Q: A binder has to pay for stripping water from a protein surface by matching the greasy and charged groups it covers. How can a 68-residue minibinder do that on ribosomal RNA small subunit methyltransferase A from Hahella chejuensis?

The target sequence is: MGRHNENIGHQARKRFGQNFLHDQGVIDRIVRSINPKSDQNLVEIGPGLGALTEELLKSGGSVTAVELDRDLTPILRTKFFNYPQFNVIEADALKFDFTQLATPERPMRLIGNLPYNISTPLIFHLLTFRGLVQDMYFMLQKEVVDRLAAKPGEDAYGRLGVMAQYYCKVESLFNVGPGAFQPAPKVWSAIVRLTPYTEPPLACKDVATLTTVVRQAFAMRRKTLRNTLKQLITVDALQSLDIDPQIRPERLGLPEFVRIADYVYDHPLENES

The starting binder is: DLSDAQIESWIEQLVTGFKGLLADSDEDEDDPKIVGAAAFLRDTLRAMTPAEFRELARQMRQLQFQIR

The two are predicted to dock like this:
């Protein structure tokens, strides 16, 4: 009876805050965007009741599901019993060591519908395995996708987008309305594609310094770089880097942030602390 | 060999770094959505064993997730 599966889905939703994708049109569009091949290593984070999982398995590629909810894992094993390329691991994705699932010669393609509260920490956790990751497709709140993908001058541009785009090509693919899920969330979702660089094209000397510069540049709304970065870099130094000290960080691109960070790394202003 | 106090300090550093990335500015760190997400992350980190936490914290520090 469909009621039994409904109860399990509702129970899992309560514990982990998940909304289960059920719109077949959206599922088909996600799968077309991924374009999975039969020789690929697909890893699905939080498969839920397996609606997207089933379509991924039809491609013939292997699918390893990482699922925290132990009530769902036996359901998934039963549902996909006839797919020998399917495996499910009961694990919290935030803690999981993904080196178990891939090699540089057979990298993983990650797919997931991520709960809001863990999406950003989980994305950065996955980037620690970036040598094993071909690409990632996540369904997130639209607000988060907009911030991840924003370019200079866009309203959502800020700290999160700069740091994510340092590591990955980030593409917002399409929006998904609340009606595609059970239960319906209160906000819109979107699909983001994250493609980690083999080597960051704008590699900096020290990522800790870059993070500090980016965070500090955006510390105060509507302020210029000379004001926000005065504890890190002088006006003269900014000018020597061909960067207008009067520019606001919302207009400054990643190449400029990297140049500032490398300068700061080589010429720290603070002599003693 | 982390003490309970060291683990709590590292949890607060990670939570603070996470809030910093989510906030559009320092003023926005008090936004209820950001405070709520930070509280959820803190609770998740506190539920980890010390060994699980040490590994996650090491990975997050490699990406310099924590700021300030």
């Amino acid at each position: 009876m469909g009621r039994h599966n409904e109860n399990i889905g509702h129970q899992a939703r309560k514990r982990f805050g998940q909304n289960f994708l059920h719109d077949q049109g959206v599922i088909d569009r996600i799968v077309r965007s991924i374009n999975p091949k039969s020789d690929q290593n697909l890893v699905e984070i939080g498969p839920g009741l397996g609606a997207l999982t089933e379509e991924l398995l039809k491609s013939g590629g292997s699918v390893t599901a990482v699922e925290l909810d132990r009530d769902l894992t036996p359901i998934l094993r039963t549902k996909f019993f006839n797919y020998p390329q399917f495996n499910v691991i009961e694990a919290d994705a935030l803690k999981f060591d993904f080196t178990q699932l891939a090699t540089p010669e057979r990298p993983m393609r990650l797919i997931g519908n991520l709960p809001y509260n863990i999406s950003t920490p989980l994305i950065f956790h996955l980037l620690t395995f970036r040598g094993l990751v071909q690409d990632m497709y996540f369904m997130l709140q639209k607000e988060v996708v907009d911030r991840l993908a924003a370019k200079p001058g866009e309203d959502a541009y800020g700290r999160l987008g700069v740091m994510a785009q340092y590591y990955c090509k980030v593409e917002s693919l399409f929006n998904v309305g609340p009606g595609a899920f059970q239960p319906a969330p209160k906000v819109w979702s979107a699909i983001v594609r994250l493609t980690p660089y083999t080597e960051p094209p704008l590699a900096c000397k020290d990522v800790a310094t870059l993070t500090t510069v980016v965070r500090q540049a955006f510390a105060m709304r509507r302020k210029t770089l000379r004001n926000t970065l005065k504890q890190l870099i002088t006006v003269d130094a900014l000018q020597s880097l061909d960067i207008d000290p009067q520019i606001r960080p919302e207009r400054l691109g990643l190449p400029e942030f990297v140049r500032i960070a490398d300068y700061v790394y080589d010429h720290p202003l603070e002599n003693e602390s | 060999d982390l003490s309970d106090a060291q683990i709590e300090s590292w949890i607060e550093q990670l939570v603070t770094g996470f809030k910093g990335l989510l906030a559009d500015s320092d003023e926005d760190e008090d936004d209820p959505k950001i405070v709520g997400a930070a509280a959820f992350l803190r609770d998740t980190l506190r539920a980890m064993t010390p060994a699980e936490f040490r590994e996650l914290a090491r990975q997050m520090r490699q990406l310099q997730f924590q700021i300030r």

A: Comparing mutants with the working design, the best one so far, offers clues. All structures and outcomes here are computed predictions about the interface, not measurements.

Q: The starting binder cannot be placed reliably on the target, so its contacts are unknown. What does Ala23Val/Leu41Met, in a loop and helix 3, do?

A: It is predicted to impair binding. The mutant's placement is also uncertain, so contacts cannot explain the result. The start remains the working design.

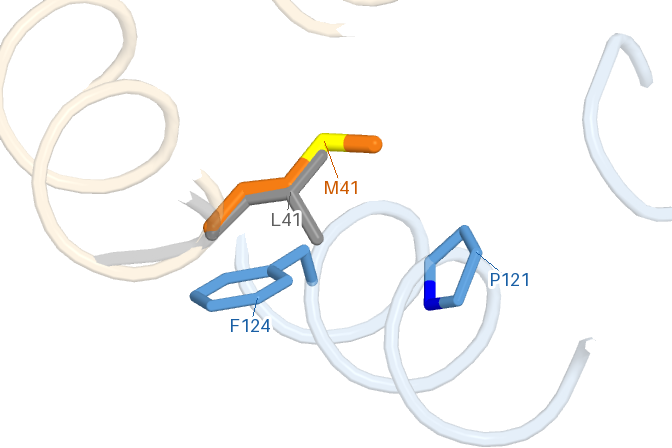
Leu41Met is overlaid near target Pro121 and Phe124, with the old side chain gray, the new one orange and target residues blue. Dashes in these pictures mark polar contacts in a single prediction; the text goes by what most predictions agree on, which may be fewer bonds.

Q: What about Leu56Phe in helix 4, again with no known contacts beforehand?

A: Predicted affinity rises sharply, and this becomes the working design. The binder now has a well-defined position, with Phe56 against target Leu94 and His125. The broad ring probably covers this patch better than leucine can.

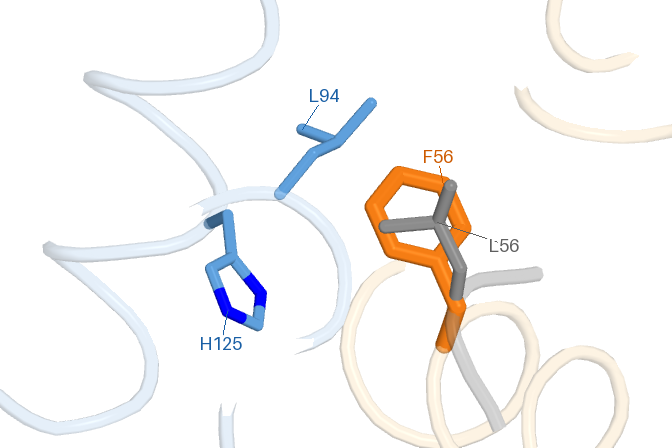
Leu56Phe is shown with target Leu94 and His125.

Q: Binder Leu21, in helix 1, rests against target Phe124 and Met163. How does Leu21Trp fare?

A: It brings a large predicted loss, and the binder no longer settles convincingly. Tryptophan is hydrophobic too, but is probably too bulky for the space leucine fills.

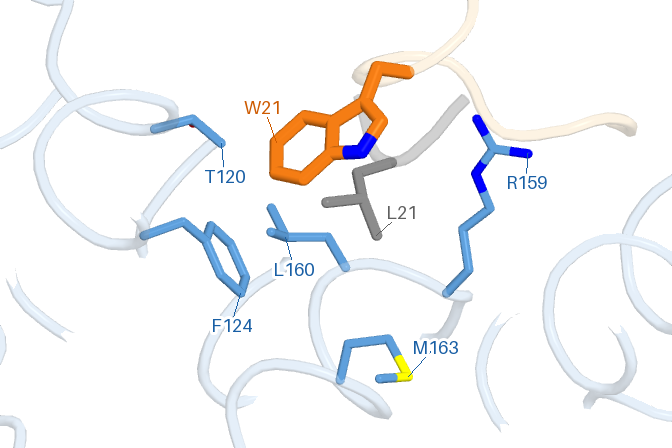
Leu21Trp appears among target Thr120, Phe124, Arg159, Leu160 and Met163.

Q: And Phe56Val, replacing the ring that meets target Leu94 and His125?

A: Predicted affinity falls steeply, and the placement becomes uncertain. With neither valine nor leucine matching phenylalanine, the position seems to need reach or a flat aromatic face as well as greasiness.

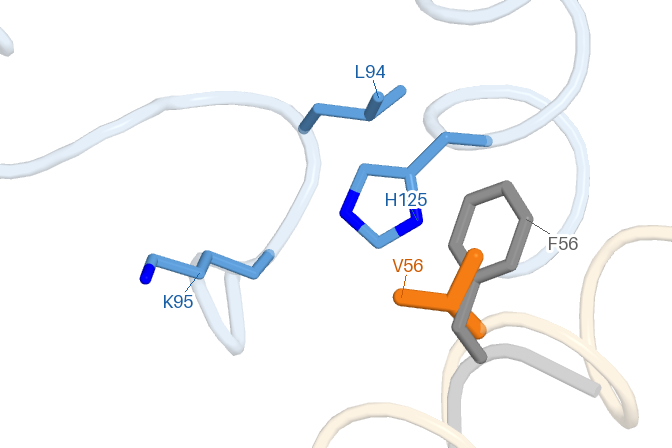
Phe56Val is overlaid beside target Leu94, Lys95 and His125.

Q: In helix 1, binder Thr16 makes a backbone hydrogen bond to target Arg215. What happens with Thr16Asp?

A: It is predicted to improve binding and joins the working design. Aspartate keeps the backbone bond and adds a salt bridge to the same arginine, the likely source of the gain.

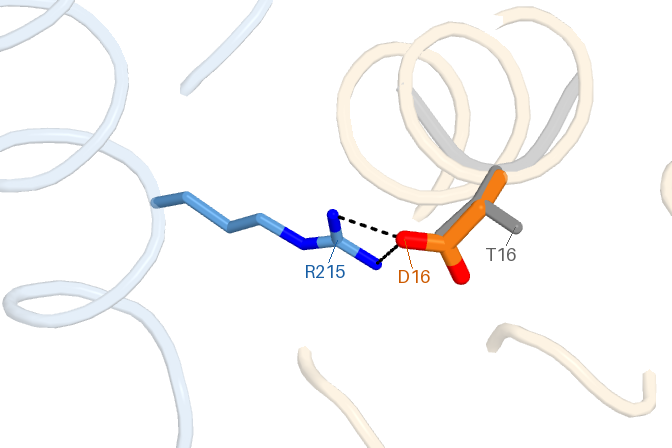
Thr16Asp is shown with target Arg215.

Q: Binder Gln64, in a loop, touches target Phe124, Met163 and Thr211, with a backbone hydrogen bond to that threonine. What does Gln64Arg do?

A: The result is a predicted loss. Arginine instead pairs with target Asp206 and touches Val207. The new salt bridge apparently does not make up for leaving the original site.

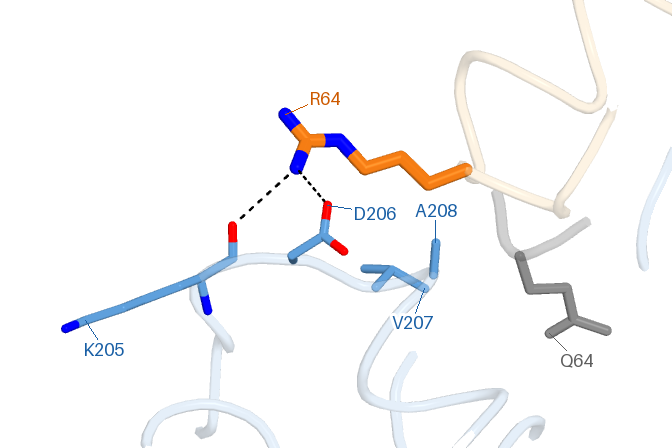
Gln64Arg is overlaid near target Lys205, Asp206, Val207 and Ala208.

Q: In helix 1, binder Phe18 lies against target Thr120, Pro121 and Phe124, while binder Leu22 touches Thr120 and bonds through its backbone to target Arg147. What about Phe18Gln/Leu22Asp?

A: This is predicted to impair binding severely, and no dependable arrangement remains. Polar groups probably suit this largely nonpolar patch poorly, though neither change can be blamed individually.

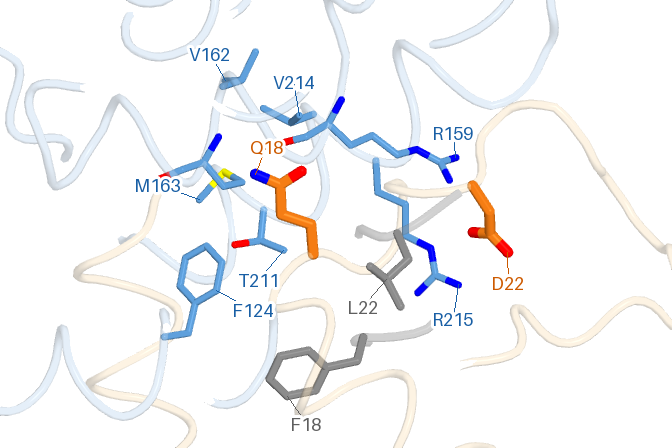
Phe18Gln/Leu22Asp is overlaid with target residues including Phe124, Arg159, Met163 and Arg215.

Q: Binder Asp26, in helix 2, has a salt bridge to target Arg159 and touches target Ala219, their backbones hydrogen bonded. Binder Gln64 still meets Phe124, Met163 and Thr211. What comes of Asp26Pro/Gln64Gly?

A: There is a predicted gain, and both changes are carried forward. Pro26 retains only its packing against Ala219, and Gly64 only its backbone bond to Thr211. Elsewhere, binder Leu21 reaches Arg159, and binder Ser25 hydrogen bonds to target Arg221. Rigid proline, flexible glycine or both may let the binder seat better.

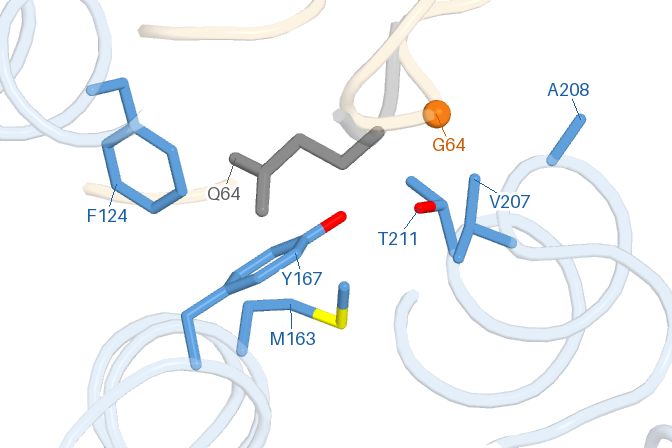
Gln64Gly is shown with target Phe124, Met163, Tyr167, Val207, Ala208 and Thr211.

Q: Binder Phe40, in helix 3, contacts target Asn117 and Ile118. Binder Gln59, in helix 4, hydrogen bonds to target His125 and Thr128 and leans on the latter. How does Phe40Asn/Gln59Arg compare?

A: Predicted affinity is about the same, so the working design stays. Asn40 keeps only Asn117, while Arg59 bonds to the side chain and backbone of Thr128 and reaches target Phe129. Binder Met60 gains contact with His125, but binder Glu27 loses its bridge to Arg221, and Gly64 its bond to Thr211. These shifts may cancel.

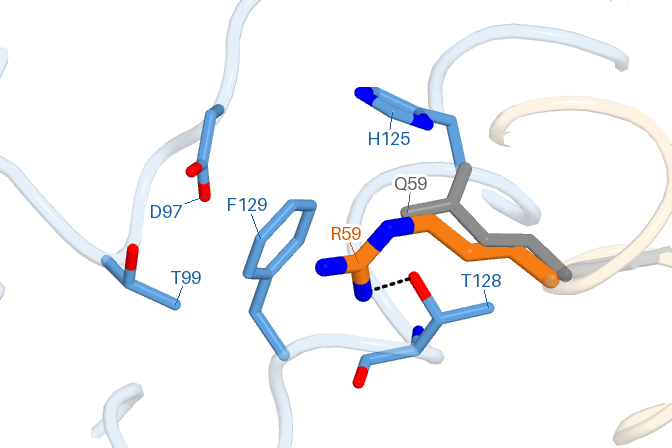
Gln59Arg appears with target Asp97, Thr99, His125, Thr128 and Phe129.

Q: What about Gln59Leu alone, replacing the amide that bonds to His125 and Thr128?

A: Predicted binding holds level, and the change is not kept. Leucine still lies against Thr128, though binder Met60 leaves target Phe124. Glutamine's hydrogen bonds seem to add little, perhaps because water can replace them.

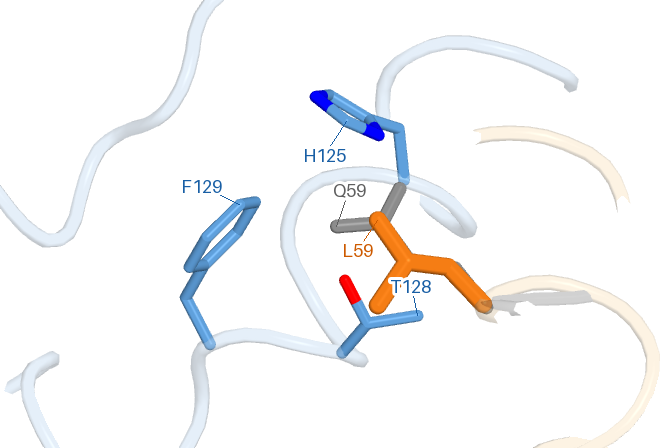
Gln59Leu is shown beside target His125, Thr128 and Phe129.

Q: Binder Ser25, in a loop, touches and hydrogen bonds to target Arg221. What does Ser25Asp do?

A: It makes no appreciable predicted difference, so serine stays. Aspartate only grazes Arg221, binder Asp28 loses its salt bridge there, and Leu21 loses target Met163. With binder Glu27 and Asp28 already nearby, another acid may be redundant.

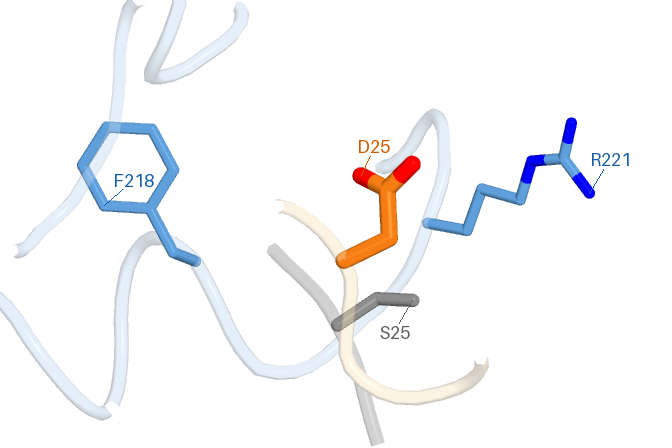
Ser25Asp is shown with target Phe218 and Arg221.

Q: That Asp28, in helix 2, pairs with Arg221, and binder Leu41 touches target Pro121. What follows from Asp28Asn/Leu41Glu?

A: Predicted affinity is essentially unchanged, and neither change is adopted. Asn28 has no lasting partner, while Glu41 still meets Pro121. Binder Leu22, Thr44 and Met48 gain contact with target Tyr116, Ile118 and Leu94, respectively. That may offset the lost links from binder Asp16, Phe18 and Gly20: the Arg215 salt bridge, the Phe124 contact and a backbone bond to Arg159.

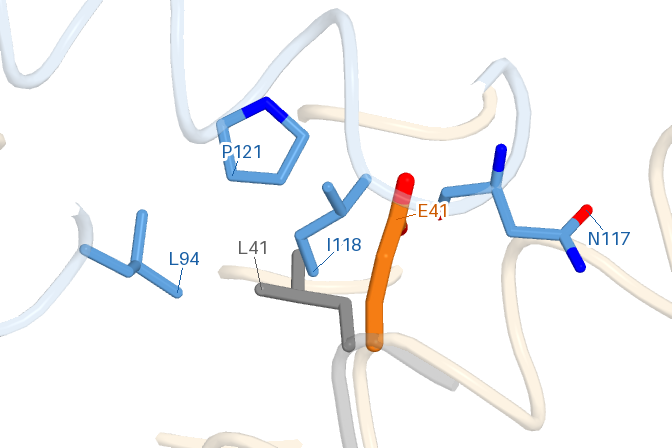
Leu41Glu appears with target Leu94, Asn117, Ile118 and Pro121.

Q: Binder Ile34, in helix 3, just brushes target Tyr116. And Ile34Glu?

A: Predicted affinity falls. Glutamate hydrogen bonds to Tyr116 but sits near target Glu143, and the like charges probably repel. Leu21 also loses Met163, Ser25 its bond to Arg221, and Pro26 its contact with Ala219.

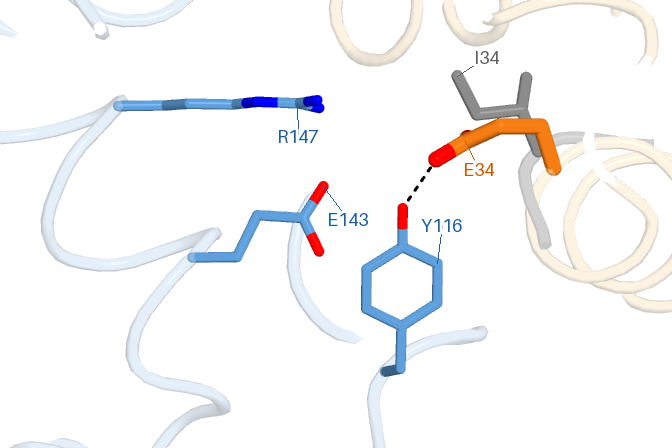
Ile34Glu is shown with target Tyr116, Glu143 and Arg147.

Q: With Gln59 bonded to target His125 and Thr128, and Gly64 to target Thr211, how does Gln59Trp/Gly64Phe fare?

A: The predicted loss is large, and the mutant has no trustworthy placement. One or both aromatic side chains may crowd the interface, but their effects cannot be separated.

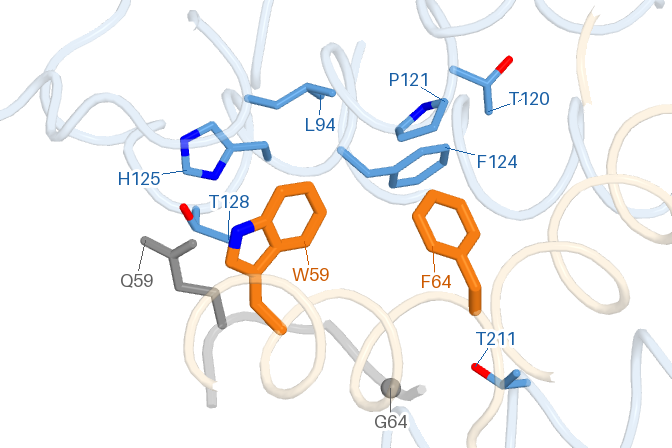
Gln59Trp/Gly64Phe appears with target residues including Phe124, His125, Thr128 and Thr211.

Q: Gly64 holds Thr211 through its backbone alone. What does Gly64Gln do?

A: It is predicted to impair binding greatly. Glutamine keeps that bond and again touches Phe124, Met163 and Thr211, but Asp16 loses its salt bridge, Leu21 its Met163 contact and Ser25 its hydrogen bond. A side chain here may disturb the seating of helix 1. This isolates a benefit of glycine when Pro26 is present, while proline's own contribution remains unresolved.

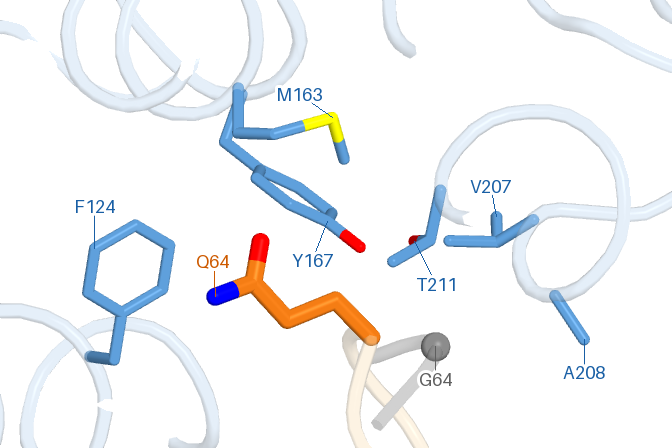
Gly64Gln is shown with target Phe124, Met163, Tyr167, Val207, Ala208 and Thr211.

Q: Which design comes out best overall?

A: The one carrying Thr16Asp/Asp26Pro/Leu56Phe/Gln64Gly, with a large predicted gain over the start and a confidently modelled interface.

Its sequence is: DLSDAQIESWIEQLVDGFKGLLADSPEDEDDPKIVGAAAFLRDTLRAMTPAEFREFARQMRQLGFQIR

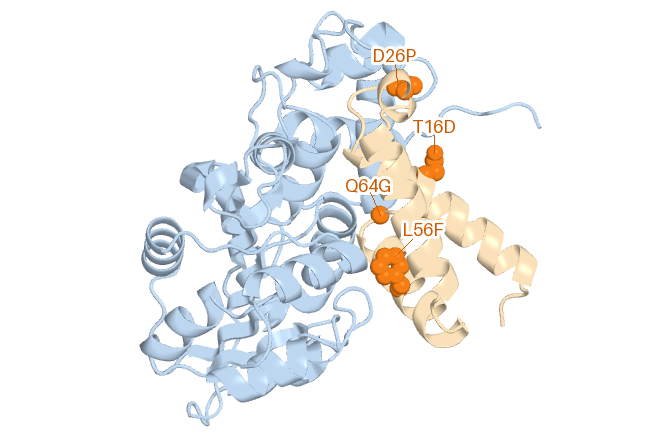
The final complex has the target pale blue, the binder pale orange and side chains that differ from the start as orange spheres.

Q: So what does this target want from a binder?

A: The predictions favor a closely fitted hydrophobic center: phenylalanine at binder position 56 against target Leu94, and a leucine-sized side chain at 21 against target Phe124 and Met163. They also favor nonpolar residues at 18 and 22, judged only as a pair. Around that center, they favor an acid at 16 facing target Arg215, and glycine at 64 bonding to target Thr211. Other binder acids meet target Lys95, Arg147 and Arg221, while positions 25, 28, 40, 41 and 59 tolerate some substitutions.

The predictions argue against extra bulk at 21 or 64, smaller aliphatic side chains at 56, and an acid at 34 beside target Glu143. A new contact is best weighed against what it displaces across the whole interface.